# A nanobody interface on a Bdellovibrio MarR-type protein

The target is a Bdellovibrio protein containing a MarR-type helix-turn-helix domain, and the sequence shown may be just one domain of it. The site is a mostly helical surface with short adjoining loops, and the binder is a nanobody (VHH). All structures and binding outcomes here are computational predictions, not measured results.

Target sequence: MSNEIPESLRLFLRRNINSVSLLDVLFLLKRGAPQTWSPEELSVEMRTNKSYAASQLAELQALNLIHLDGTKYIYDPSPQDREMIEALESLYNSRRSTVINFIYSQPIDSIRDFADAFKIKKD

Starting nanobody: QVQLVESGGGLVQAGGSLRLSCTASGRGFNIADMAWFRQAPGKEREFLATVLGFNGNTYYMDSVKGRFTISRDKGKNTVYLQMDSLKPEDTAVYYCTAYDPSGGGKNYWGQGTQVTVSS

The two are predicted to dock like this:
């Protein structure tokens, strides 16, 4: 299963995409480019609350896949990331369950989670 | 703070059916992606099915497609796995997982429920 995904796309997914919903938001913004999106507009399109939409937009911005154009967000990855996202969308459409399995089957290996486990526990 | 509780496991004869339930406690899970995994003795954990919080789409592994059905209640905090035409090779511990979109996309896992299919 995971061997069907090229290594570069596997690394891209591990670095950037931790849920299928985040991936679907990314592709929505890509397909709509150069359309801009506020959290409110995205929440209406996705039939969800603004807090969820805002969190997804903030995450994509932190990954440098979108940026603020005034008060709204626009799809704007680097040329390298753009190429990866194009390839990933093609794979997602032709081999959807493979991509989904990879995203959800990734081991719990966040560097943040590792760093937190190294610190003294709070409670 | 977030807990997933699976139920509905048990012993069933081959050809039988079981319905598993998984309830997520906590805020914001009405829109979380939820999924089922299983782990048979001596094997790696295996993805089975997911239902997306974003659009409600469902996806299945080929090994269970047509036999298993994932669904979610109207509140979206409870996910079900209807398992039909069960085989001895379906014997495993079944786990529910959820992605919390408000918590930076963290994965949460239940403690699992045992399913045993006798021949």
């Amino acid at each position: 299963m995971s061997n069907e995904i090229p290594e570069s796309l596997r690394l891209f997914l591990r670095r950037n995409i931790n849920s299928v919903s985040l991936l679907d938001v990314l592709f929505l913004l890509k397909r709509g480019a150069p359309q801009t999106w506020s959290p409110e507009e995205l929440s209406v399109e996705m039939r969800t609350n603004k807090s969820y939409a805002a969190s997804q937009l903030a995450e994509l911005q932190a990954l440098n896949l979108i940026h603020l154009d005034g008060t709204k967000y626009i799809y704007d990855p680097s040329p390298q990331d753009r190429e990866m996202i194009e390839a990933l969308e093609s794979l997602y459409n032709s081999r959807r369950s493979t991509v989904i399995n990879f995203i959800y089957s990734q081991p719990i290996d966040s560097i943040r989670d590792f760093a937190d486990a190294f610190k003294i526990k709070k409670d | 703070q977030v807990q997933l509780v699976e139920s509905g496991g048990g012993l069933v004869q081959a050809g039988g059916s079981l319905r598993l339930s998984c309830t997520a406690s906590g805020r914001g899970f009405n829109i979380a992606d939820m999924a089922w995994f299983r782990q048979a003795p001596g094997k790696e954990r295996e993805f089975l099915a997911t239902v997306l919080g974003f659009n409600g789409n469902t996806y299945y592994m080929d090994s269970v497609k047509g036999r298993f059905t994932i669904s979610r209640d109207k509140g979206k905090n409870t996910v079900y796995l209807q398992m039909d035409s069960l085989k001895p090779e379906d014997t495993a511990v079944y786990y529910c997982t959820a992605y919390d979109p408000s918590g930076g996309g963290k994965n949460y896992w239940g403690q699992g429920t045992q399913v045993t299919v006798s021949s």

Numbering is sequential along each chain and follows no antibody scheme. Each mutant is built on the best design so far, called the template, and compared with it.

At the start, binder D33 in CDR1 hydrogen-bonds to the backbone of target V20 and S21 and to the side chains of S21 and Y104. CDR2 lies across target V20, S21, D24, M46, R96, I100 and Y104, while CDR3 reaches N18, S19, Y52 and Y104. Framework residues F37 and F47 cover the target helix around I100 to S105.

## CDR1 and CDR3

D33->N/Y99->W is expected to be a much weaker binder, and the starting design remains the template. Before the change, binder D33 makes its hydrogen bonds and Y99 in CDR3 rests against target N18, S19 and Y104. The mutant has no reliable pose, so neither its contacts nor each mutation's share of the loss can be read.

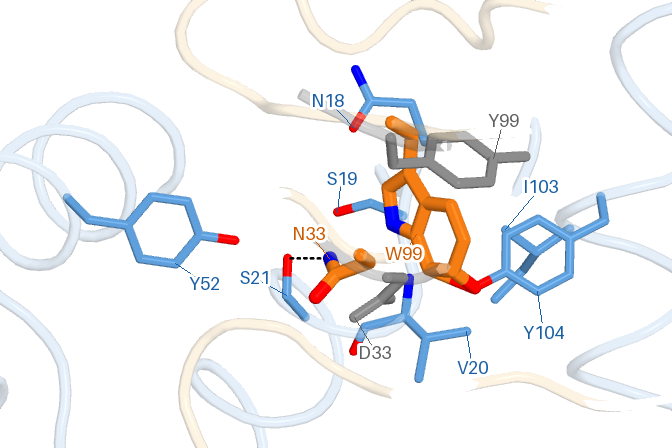
D33->N/Y99->W near target N18 to S21 and Y104, with old side chains in gray, new ones in orange and target residues in blue. The close-ups each come from a single predicted structure, whose polar contacts are dashed; some don't hold up in repeat predictions, and the text doesn't count them.

P101->I in CDR3 is predicted to be tolerated, with no real gain, and is not kept. The proline lies against target Y52, whereas isoleucine only grazes S55 and Q56. Binder F54 picks up contacts with target A53 and Q56, which may offset the loss.

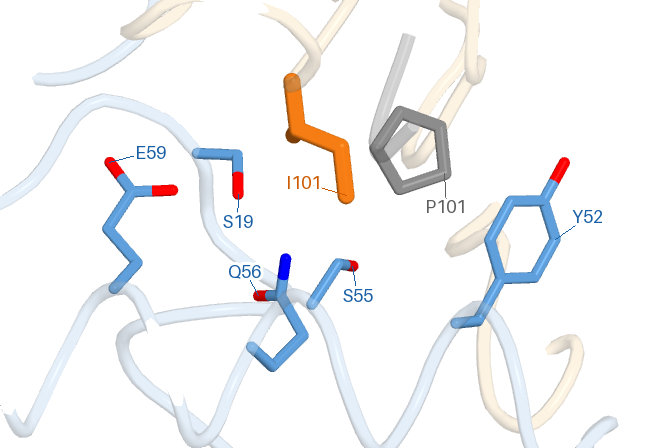
P101->I beside target Y52, S55 and Q56.

Y99->R is predicted to stabilize the complex and becomes the template. The tyrosine only packs, but arginine hydrogen-bonds to the backbone of target N18 and I103 while staying against S19. A long, flexible donor plausibly suits these backbone carbonyls. Target Y104 also changes partners, losing binder D33 but gaining a hydrogen bond from T50 and contacts with A35 and T97.

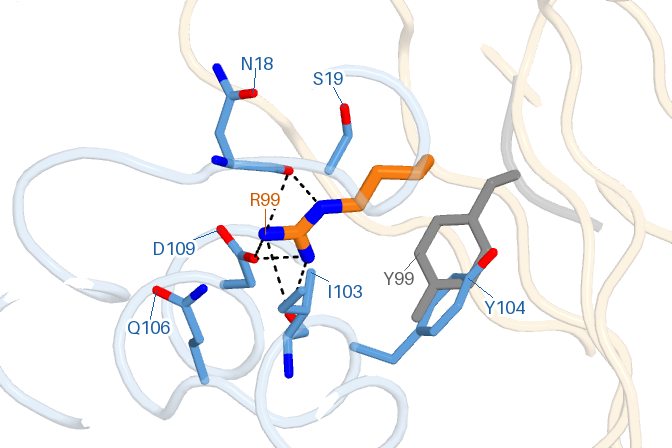
Y99->R among target N18, S19, I103 and Y104.

With D33->Q/Y108->F, the modelled interface deteriorates sharply, and the template stands. Binder D33 had been bonded to target V20 and S21, while Y108 in CDR3 had no lasting contact. No dependable pose emerges. The longer, uncharged glutamine is the likelier cause, though the pair does not separate the two.

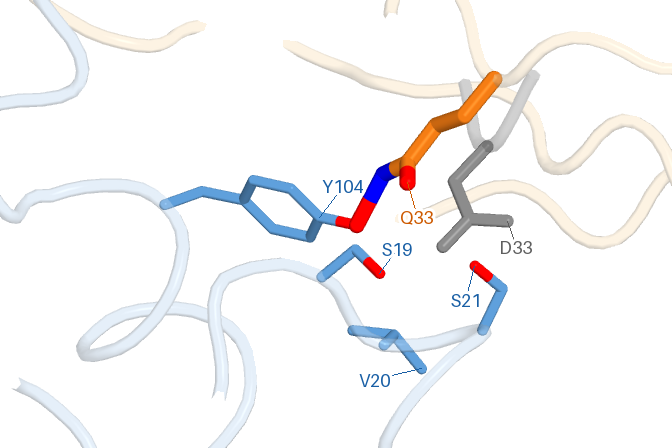
D33->Q near target S19, V20, S21 and Y104.

R99->A/G104->L is expected to reduce affinity and is dropped. Alanine cannot make the arginine's backbone hydrogen bonds and only brushes target S19 and Y104. At binder position 104 in CDR3, leucine is as marginal to target N18 as glycine was. The contacts point toward the missing arginine, although replacing a glycine may also strain the loop.

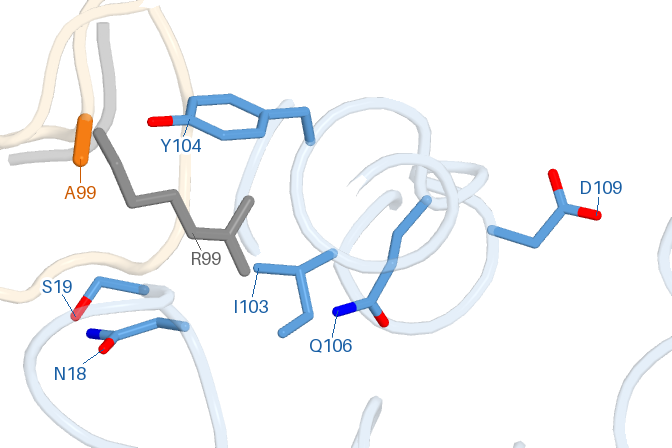
R99->A near target N18, S19, I103 and Y104.

## CDR2 and the neighboring CDR1 positions

L52->I/Y59->D in CDR2 is predicted to destabilize the complex, so neither mutation is kept. Isoleucine retains the leucine's contact with target V20 but loses D24. Aspartate still meets target R96 and I100 and forms a salt bridge with R96, but gives up the tyrosine's hydrogen bond to D24. The new charge pair apparently does not make up for what the two mutations remove.

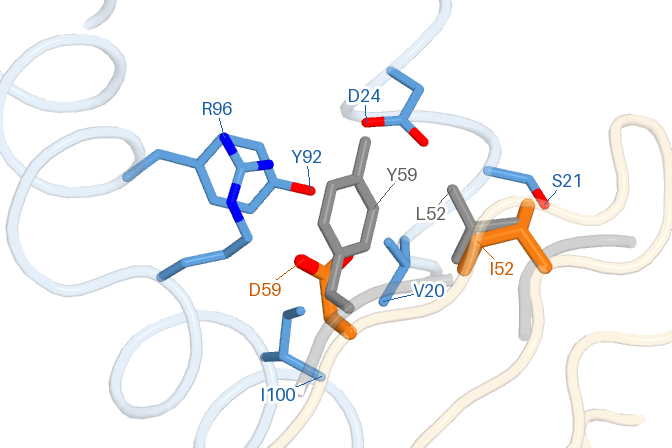
L52->I/Y59->D facing target V20, D24, R96 and I100.

D33->Y alone is predicted to be severely damaging and is discarded. The aspartate's hydrogen bonds to target V20 and S21 give way to a model with no trustworthy pose. A compact carboxylate is well suited to accepting bonds from backbone amides and a serine hydroxyl, and a large aromatic ring probably cannot fit that role.

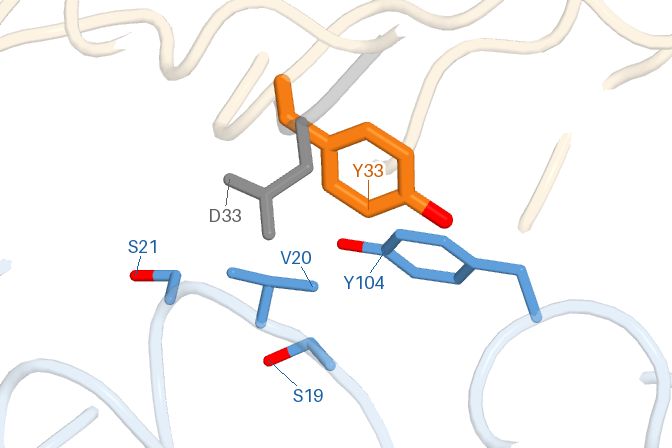
D33->Y beside target S19, V20, S21 and Y104.

F54->R/P101->D is expected to reduce affinity greatly, leaving the template unchanged. Binder F54 in CDR2 had covered target S21, M46 and Y52, with P101 also against Y52. The mutant cannot be placed with confidence. Two charges on this largely nonpolar patch may be costly, but neither is tested alone.

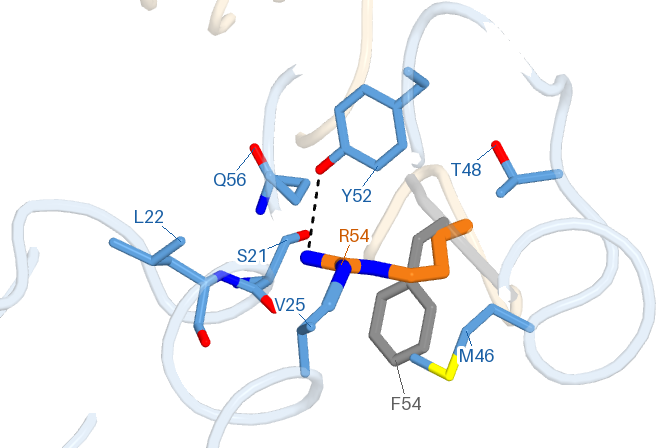
F54->R near target S21, M46 and Y52.

The modelled interface improves with A35->P/F54->Y, which becomes the template. Tyrosine keeps the ring's contacts with target S21, M46 and Y52 and adds a hydrogen bond to D24. Proline in CDR1 sits against target Y104, as alanine did.

The pose also shifts. Binder D33 regains target Y104, and framework M61 meets target N101. Meanwhile, binder Y59 loses its bond to target D24, and T97 and N107 lose their contacts with target Y104. The added hydroxyl is an appealing explanation, but the gain belongs to the pair.

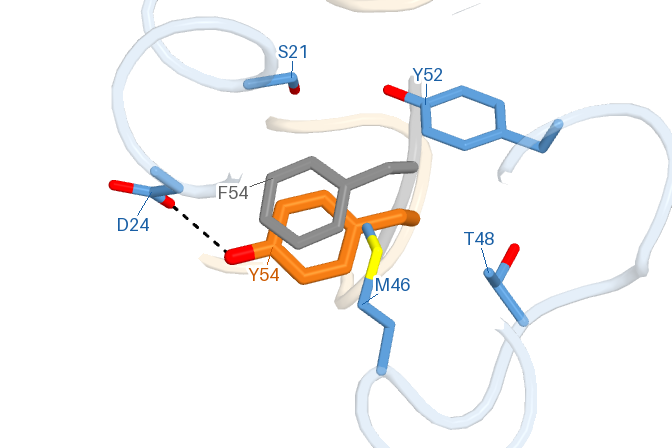
F54->Y among target S21, D24, M46 and Y52.

Y54->F/R99->Y is expected to be a far weaker binder and is not adopted. Phenylalanine stays against target S21, D24 and M46 but loses the D24 hydrogen bond and the Y52 contact. Tyrosine at binder position 99 lies along target N18, S19 and Y104, keeping the arginine's bond to the Y104 backbone but not the one to N18. Both positions thus give up a polar link.

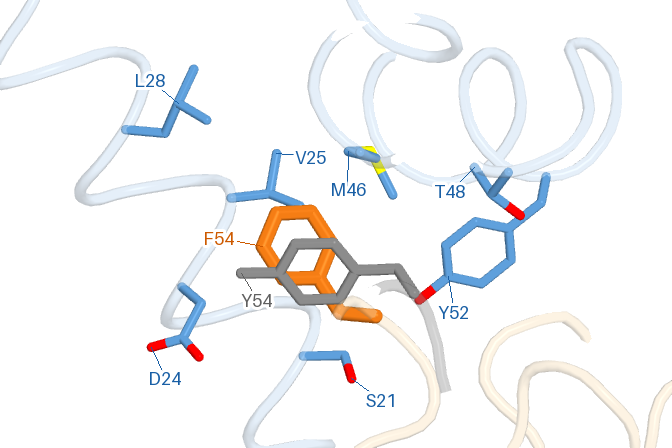
Y54->F near target S21, D24, M46 and Y52.

D33->S/T50->M is predicted to destabilize the complex severely, and the template is retained. Binder D33 had bonded to target V20, S21 and Y104, with T50 in CDR2 also against Y104. The model finds no convincing pose. Serine may be too short for the aspartate's network, and methionine may crowd the ring.

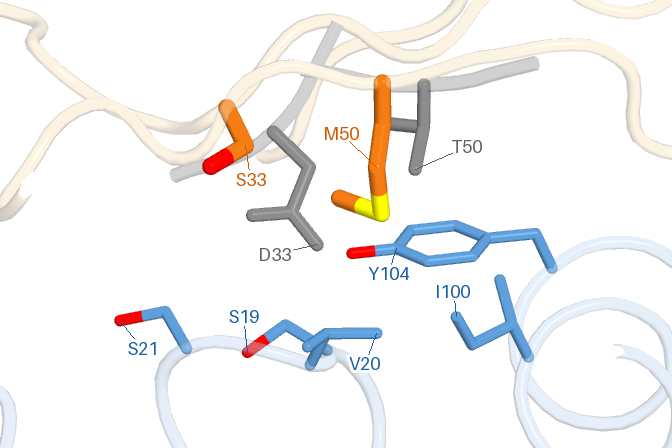
D33->S/T50->M around target V20, S21 and Y104.

N55->Y in CDR2 is predicted to be highly damaging and is set aside. Asparagine only skims target D24, and tyrosine only skims M46, yet the pose moves. Binder N30, A32 and Y59 gain contacts with target S51, Y52 and S97 respectively, while F47 loses target N101. These exchanges do not clearly explain so large a loss.

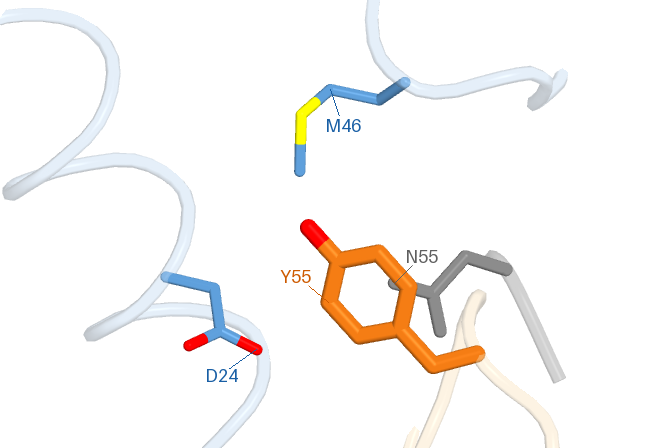
N55->Y near target D24 and M46.

## Across the three loops

For L52->F/K106->R, the modelled interface deteriorates substantially, so the template stays. Phenylalanine meets target V20 as leucine did, arginine in CDR3 loses the lysine's faint contact with target N18, and binder Y59 gains target S97. The contacts offer little explanation, though the ring may fit poorly beside V20.

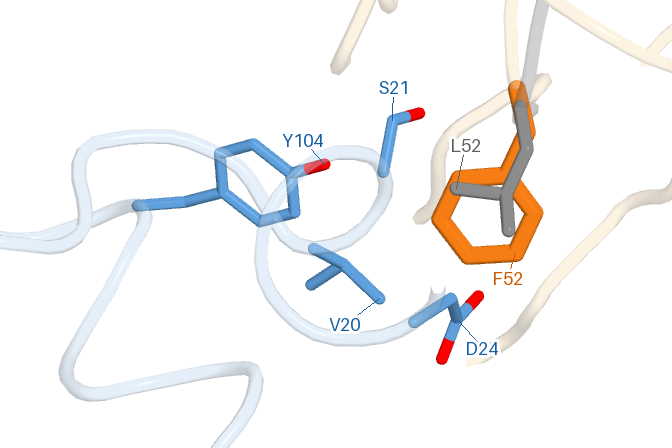
L52->F near target V20, S21, D24 and Y104.

R99->Y alone is expected to be a weaker binder and is not carried forward. Tyrosine rests against target N18 and S19 without the arginine's bonds to the N18 and Y104 backbone, which supports a preference for arginine here. The loss is smaller than for Y54->F/R99->Y on the same template, suggesting that the hydroxyl of binder Y54 contributes too.

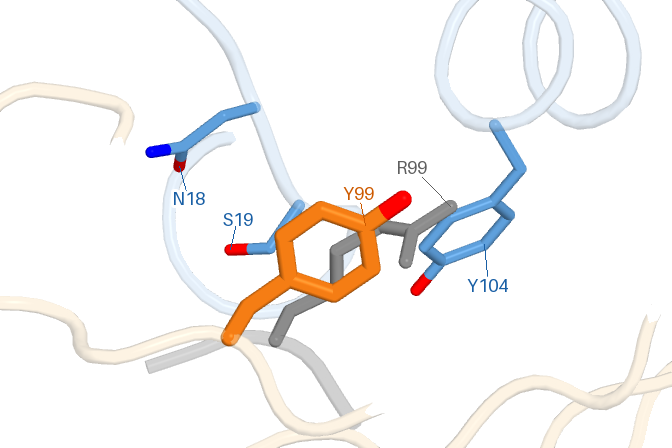
R99->Y beside target N18, S19 and Y104.

G53->W in CDR2 is expected to enhance affinity and becomes the template. Like glycine, tryptophan hardly reaches target S21, and the contact changes lie elsewhere. Binder D33 gains packing with target V20, P101 meets target L22, and the backbone of D100 bonds to target N18, while R99 loses its N18 bond. The benefit is probably indirect, perhaps through the way the loops settle.

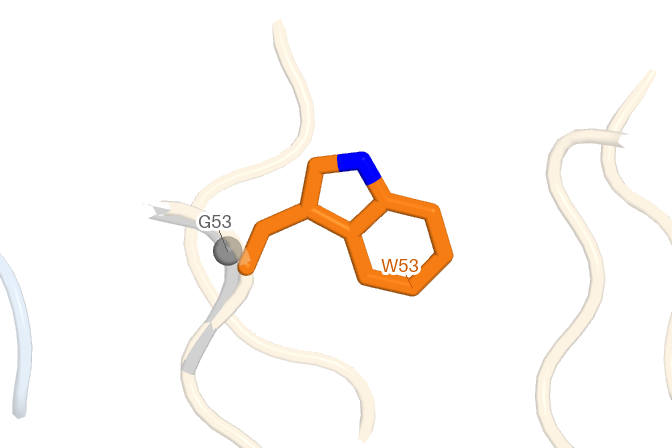
G53->W, with no target residue close enough to be drawn.

P35->A/Y54->F is predicted to be very damaging and is not kept. Alanine loses the proline's contact with target Y104. Phenylalanine lies against target T48 and Y52, without the tyrosine's S21 and M46 contacts or its D24 bond. The pose shifts: binder Y59 bonds to target Y92, but A32 loses its bond to S21, and D33 loses S19 and its bond to the V20 backbone. Together, P35 and Y54 seem to help hold CDR1 in place.

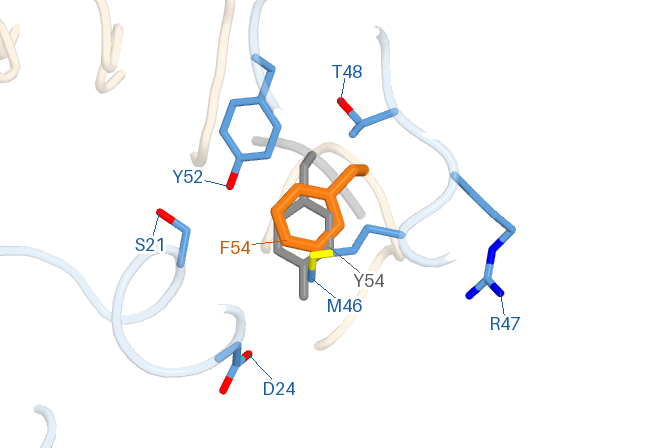
Y54->F near target D24, M46, T48 and Y52.

## The resulting interface

The best design carries A35->P/G53->W/F54->Y/Y99->R. It is expected to be a much stronger binder than the starting nanobody, and its interface is modelled with confidence.

Final nanobody: QVQLVESGGGLVQAGGSLRLSCTASGRGFNIADMPWFRQAPGKEREFLATVLWYNGNTYYMDSVKGRFTISRDKGKNTVYLQMDSLKPEDTAVYYCTARDPSGGGKNYWGQGTQVTVSS

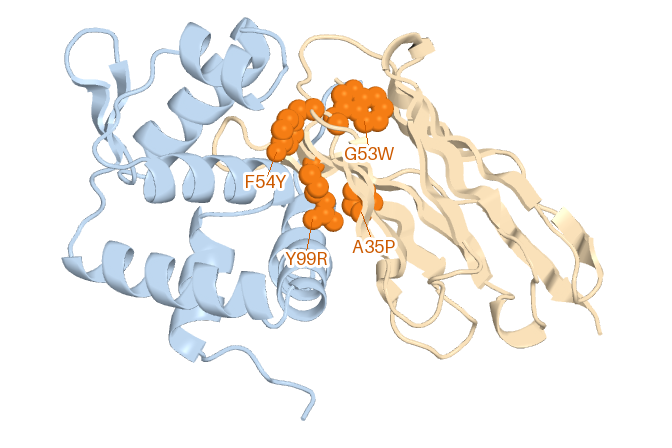
The whole final complex, with the target in pale blue, the binder in pale orange and the side chains that differ from the start as orange spheres.

## What the target wants from a binder

The predictions favor a short, acidic side chain at binder position 33, bonded to target V20, S21 and Y104. Every mutant that replaces this aspartate lacks a reliable pose, although only tyrosine is tested alone. Target Y104 is further enclosed by binder P35, F37, F47, T50 and R99, with arginine preferred over tyrosine at 99, apparently for its bonds to the target backbone.

At binder position 54, the models favor tyrosine, whose ring covers target M46 and Y52 while its hydroxyl reaches D24, and it is best kept together with P35. Tryptophan at 53 is predicted to help despite minimal direct contact. Binder L52 against target V20 and Y59 against R96 and I100 are worth retaining, though the evidence comes from paired mutations. Position 101 tolerates isoleucine.

The predictions argue against replacing binder D33, introducing charges at 54 and 101 together, or placing tyrosine at 55. They also show that a new salt bridge or a few added contacts need not improve a design.